Interviewer: What is the target?

Designer: Pyridoxamine 5'-phosphate oxidase, possibly just one domain of it. The binder is a 75-residue minibinder with two helices. Every structure and outcome we discuss is a computational prediction, and none comes from an assay.

Interviewer: The target sequence is: MYETTTELAELQHLLDSSVERASAHLRSIYLGGERPSTLTAAQLTGALTGMCTLSVSTVTARGEPRISGIDGHFLHGRWIVGTDRSAAKARHLAARPGISAAHMRGEALGVFTHGTAVPISPPDAADPEAQGWPAVLEHLTAHYGDSPVNWDGVNVVYYRIEPQWMTAYCPEPEKLLAER

The starting binder is: SNTEGMSPEQLQLLAQLDNALGAADNAQQFAMRRIPKLRGDPNASKKDLKKTQRAFEKAKAEIKSKEEAIAELES

Where do they meet?

Designer: The target's site has a basic end with R62 and R66, a polar middle around T83, D84, S86 and K89, and a hydrophobic patch with Y144, W151 and V154. The binder's first helix runs across all three, supported by the second. Each variant is compared with the parent, the best design so far.

Interviewer: Does Q28G, in the first helix, outperform the parent at binding?

Designer: No, it is predicted to underperform badly. The binder's Q28 rests against the target's D84 and hydrogen-bonds to S86. With glycine, the complex has no reliable arrangement. Losing the side chain and loosening the helix could both contribute.

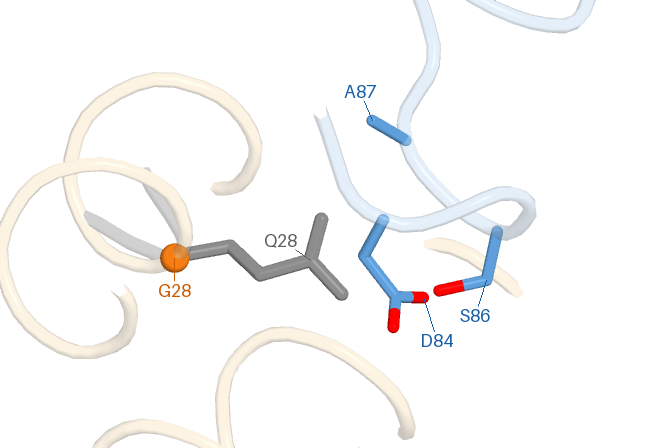
Q28G near the target's D84, S86 and A87, with the old side chain gray, the new one orange and target residues blue. In every panel, a dashed line is a polar contact in that particular model; some don't hold up in repeat predictions, and the text doesn't count them.

Interviewer: If I63Y, in the second helix, were the only difference, would binding remain the same?

Designer: No, predicted binding falls sharply. The isoleucine only grazes the target's S86, A87 and A88, and the tyrosine variant cannot be placed with confidence. There may be no room for a large ring.

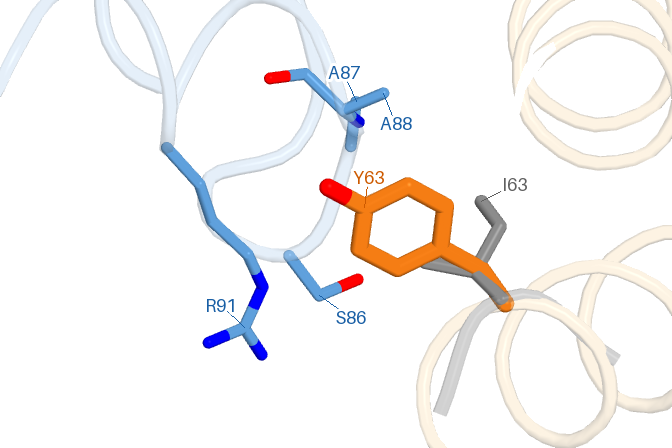
I63Y beside the target's S86, A87, A88 and R91.

Interviewer: Will the target be bound less tightly after F56Y, also in the second helix?

Designer: No, about equally tightly in the prediction. Phenylalanine lies against the target's D84 and V154. Tyrosine trades V154 for W151 and G153, and hydrogen-bonds to D84 and the G153 backbone. Those bonds may only repay the cost of taking a hydroxyl out of water. The parent stays.

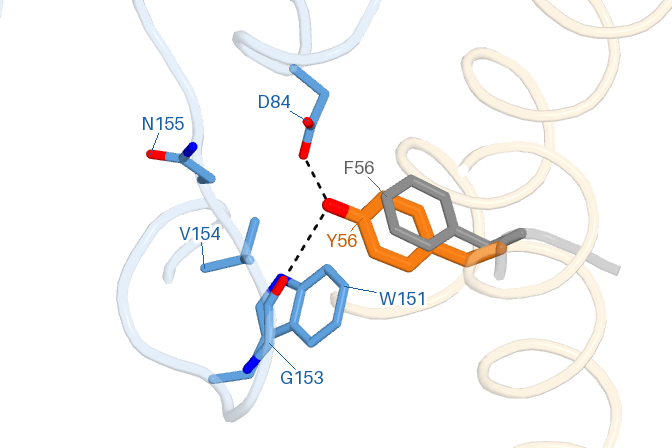
F56Y among the target's D84, W151, G153 and V154.

Interviewer: Do L14F and Q29R, both in the first helix, cost us anything?

Designer: Yes, predicted binding is lost. Leucine leans on the target's R62, whereas phenylalanine only brushes E64 and R66. Glutamine hydrogen-bonds to the target's T83, K89 and G82 backbone, and arginine gives those up for a salt bridge with D71. Either change could be responsible.

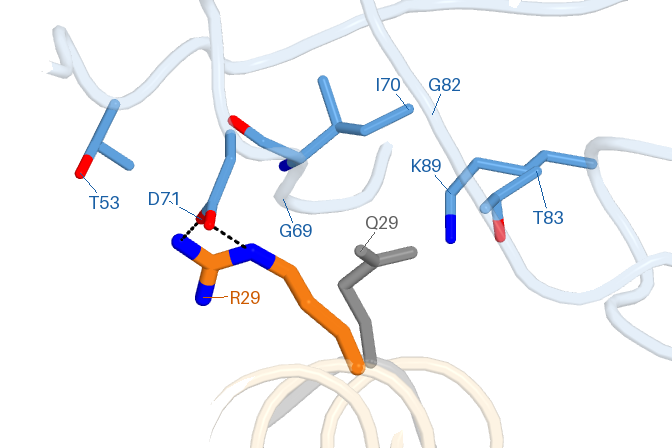
Q29R with the target's G69, I70, D71, T83 and K89.

Interviewer: Does a variant with I63V, I70F and E74S, all in the second helix, beat the parent?

Designer: No, it is predicted to do far worse, with no dependable binding position. In the parent, the binder's I63 skims the target's S86 to A88, its I70 skims R62, and its E74 forms a salt bridge with R62. Serine cannot supply that charge, but the three effects are inseparable.

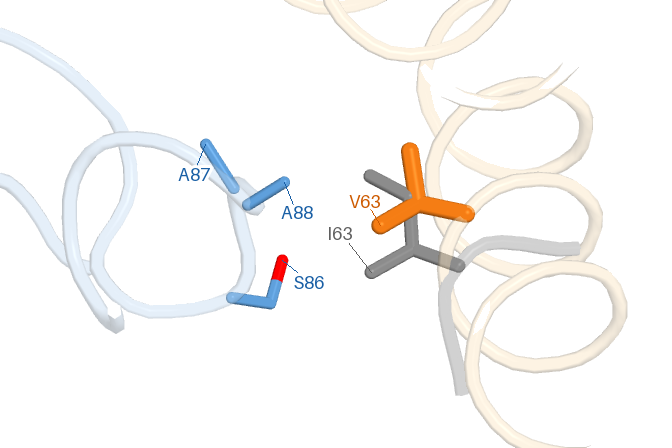
I63V next to the target's S86, A87 and A88.

Interviewer: With Q29S as the only difference, would binding remain the same?

Designer: Yes, it is expected to stay about level. Serine keeps the hydrogen bond to the target's K89 and drops the contacts with I70, G82 and T83. Meanwhile, the binder's R33 gains contacts with the target's T53 and I70, which may compensate. Glutamine's full network looks dispensable, though the parent keeps it.

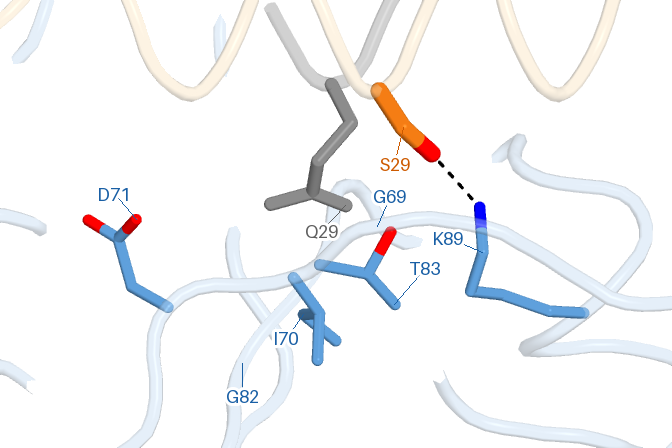
Q29S near the target's I70, G82, T83 and K89.

Interviewer: Is the target held less tightly after Q28L, F56A and E57D?

Designer: Yes, less tightly by prediction, and the binder's placement becomes uncertain. Leucine cannot make glutamine's hydrogen bond to the target's S86, and alanine removes the ring against D84 and V154. The binder's E57 hardly reaches the target's G153. The first two are plausible causes, but neither is isolated.

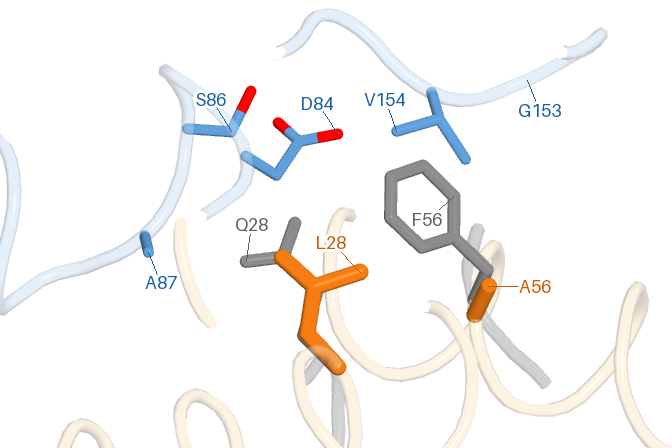
Q28L and F56A facing the target's D84, S86 and V154.

Interviewer: Does Q29D cost us any binding?

Designer: Yes, the model shows a loss. Aspartate hydrogen-bonds to the target's T83 and forms a salt bridge with K89, but loses I70 and the G82 backbone. Serine loses those too without a predicted penalty, so charge is the likelier problem. The target's acidic D71 and D84 are nearby, and burying a carboxylate can cost more than a salt bridge returns.

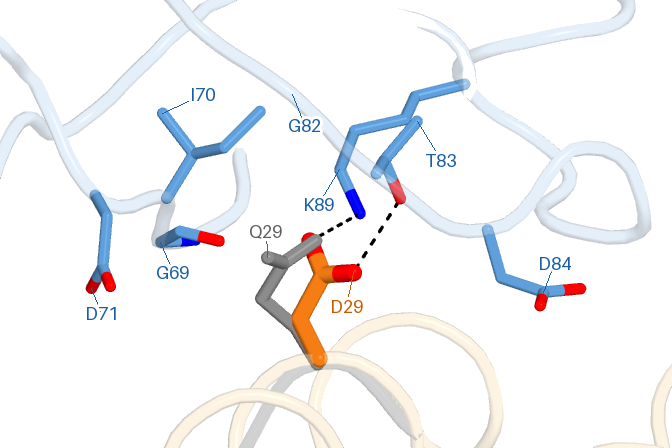
Q29D among the target's D71, T83, D84 and K89.

Interviewer: Does the Q53K and F56H variant outperform the parent?

Designer: No, its computed binding is weaker. The binder's Q53, in the second helix, just reaches the target's D152, and lysine finds no lasting partner. Histidine hydrogen-bonds to the target's D84 but loses phenylalanine's packing on D84 and V154. Since tyrosine is tolerated, a larger, less polar ring may matter, though Q53K could contribute.

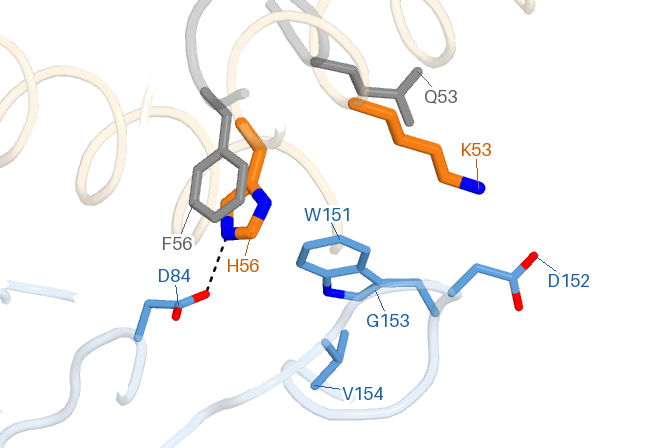
F56H and Q53K near the target's D84, D152 and V154.

Interviewer: Would binding be unchanged with D25F alone, in the first helix?

Designer: No, the prediction is a steep decrease, with no trustworthy model of the complex. The binder's D25 hydrogen-bonds to the backbone of the target's A88 and K89 and pairs with the K89 charge. Phenylalanine can do neither, and probably crowds this polar spot.

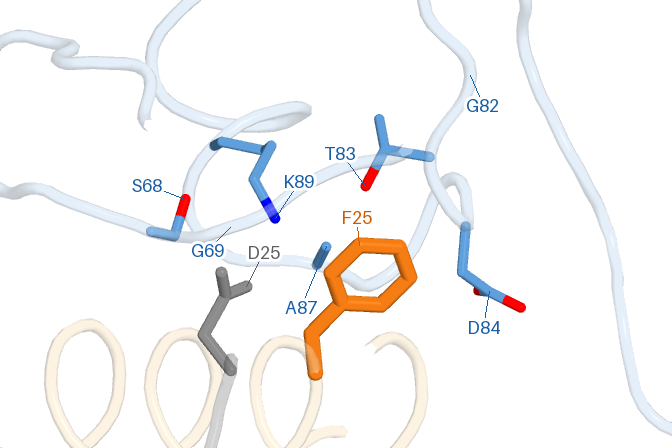
D25F beside the target's T83, D84, A87 and K89.

Interviewer: Will the target be bound less tightly after D18E, F56A and E57D?

Designer: Yes, far less tightly in the prediction, and the docking is unresolved. The binder's D18, in the first helix, bridges to the target's R62 and R66, and glutamate keeps that charge at greater length. The other two mutations also appear together in an earlier weakened variant, which casts suspicion on losing the ring at 56 without proving it.

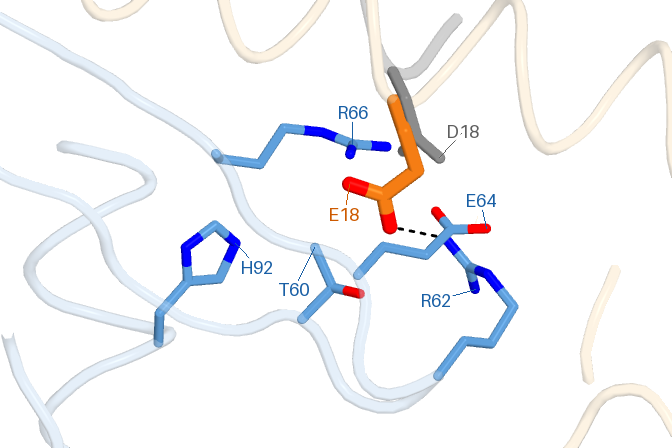
D18E with the target's R62, E64 and R66.

Interviewer: Do D18E and G22D together cost us anything?

Designer: No, they gain predicted binding, and this becomes the parent. The binder's E18 keeps a salt bridge with the target's R62 but lets go of R66. Glycine at 22 has no steady contact, while aspartate settles against R66. An acid suits this basic end, and replacing glycine may steady the first helix, although the gain belongs to the pair.

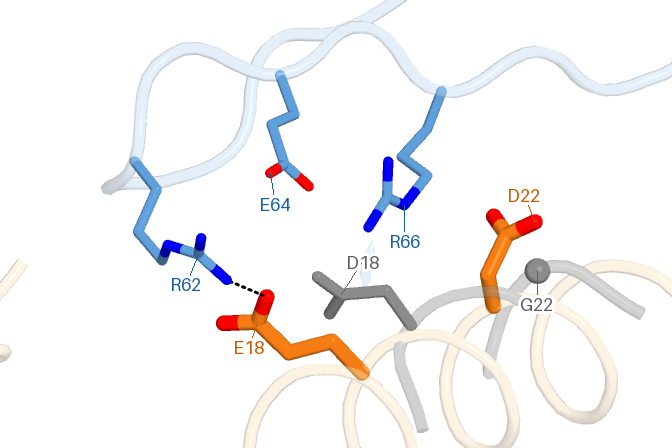
D18E and G22D opposite the target's R62, E64 and R66.

Interviewer: Does P36L, further along that helix, outperform the new parent?

Designer: Yes, it is predicted to, and we carry it forward. Proline touches the target's Y144 and W151. Leucine keeps both and adds P148, while the binder's I35 also meets W151. Leucine probably covers the hydrophobic patch better, and it restores a backbone NH that proline denies the helix.

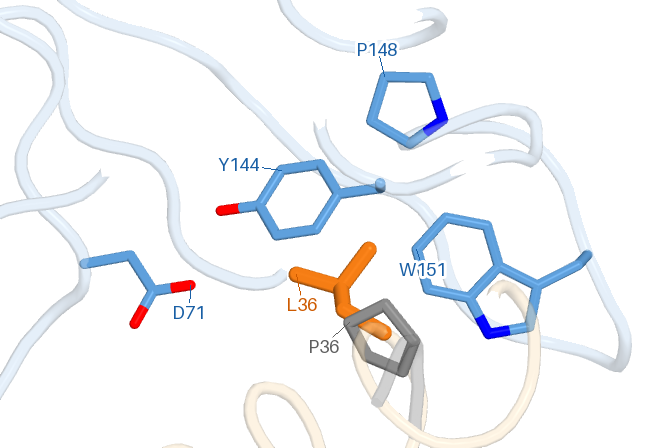
P36L against the target's Y144, P148 and W151.

Interviewer: If Q10E and E18D were the only differences, would binding remain the same?

Designer: Yes, modelled binding is about the same, so the parent stays. Neither residue at 10, early in the first helix, holds a target contact. Either acid at 18 pairs with the target's R62 while sitting near the like-charged E64. That hints that G22D drives the earlier gain.

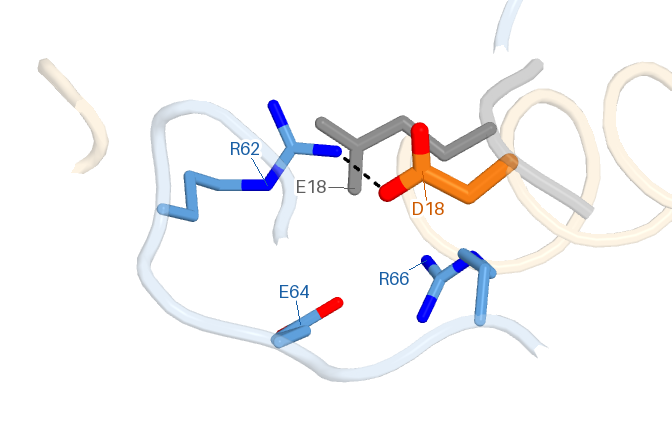
E18D near the target's R62, E64 and R66.

Interviewer: Is the target bound less tightly after E18D, M32F and R33S, all in the first helix?

Designer: No, more tightly by prediction, and all three enter the parent. Position 18 keeps its bridge to the target's R62. Methionine touches the target's T83 and V156, and phenylalanine adds G82, W151 and V154. Serine replaces arginine's salt bridge to the target's D71 with a hydrogen bond and loses T53. The ring's broader packing is an appealing explanation, but no variant tests it alone.

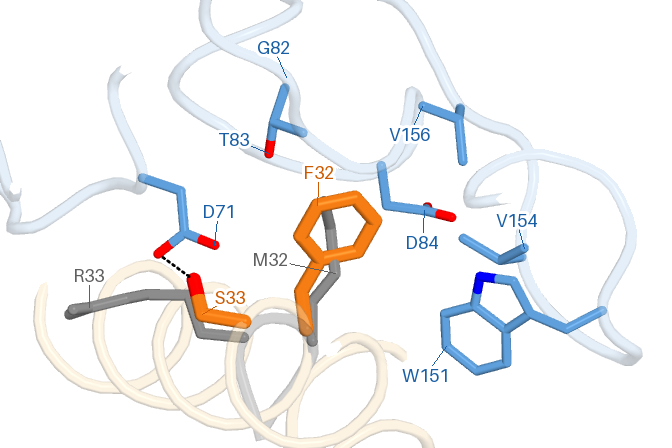
M32F and R33S with the target's D71, T83, W151, V154 and V156.

Interviewer: Do F32E, G40S and E74K cost us anything?

Designer: Yes, a great deal of predicted binding, and no convincing arrangement remains. Glutamate puts a charge where the ring meets the target's W151, V154 and V156. Lysine reverses the charge that pairs with the target's R62. The binder's G40 only skirts the target's Y144, G145 and D146. The first two look unfavorable, but blame cannot be divided.

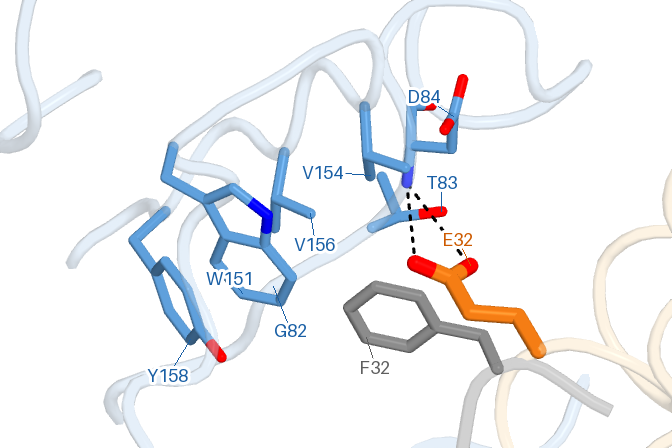
F32E among the target's T83, W151, V154 and V156.

Interviewer: Does K60Y, in the second helix, outperform the parent?

Designer: No, it is predicted to underperform, so lysine stays. Both side chains rest on the target's S86. The binder's Q29 loses its packing against the target's K89, but the contacts offer no clear explanation.

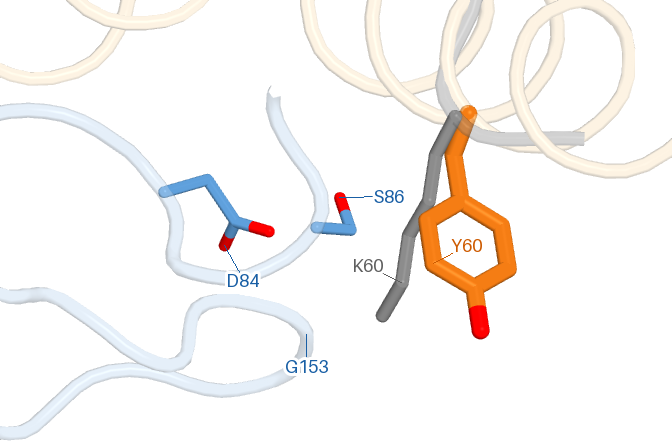
K60Y beside the target's D84, S86 and G153.

Interviewer: Which design is best overall?

Designer: The one carrying G22D, M32F, R33S and P36L, with position 18 back at aspartate. It is predicted to bind far better than the start, and its interface is modelled with confidence.

Its sequence is: SNTEGMSPEQLQLLAQLDNALDAADNAQQFAFSRILKLRGDPNASKKDLKKTQRAFEKAKAEIKSKEEAIAELES

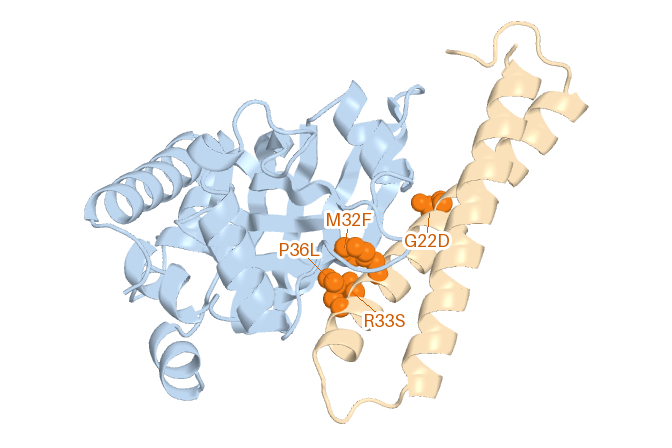
The final complex, with the target pale blue, the binder pale orange and side chains that differ from the start as orange spheres.

Interviewer: So what does this target want from a binder?

Designer: The predictions favor matching each region's chemistry. At the basic end, that means acids at binder positions 18, 22 and 74, facing the target's R62 and R66. In the middle, they favor D25 for the target's K89 and neighboring backbone, Q28 for S86, and a neutral polar residue at 29. Serine at 33 is enough to meet the target's D71.

Around the target's Y144, W151 and V154, they favor hydrophobic coverage, with phenylalanine at binder position 32, leucine at 36, and phenylalanine or tyrosine at 56.

They disfavor glycine at 28, aspartate at 29, and aromatic rings at 25, 60 and 63. With less certainty, because the mutations come in combinations, they also argue against charging 32, shrinking 56 or removing the acid at 74.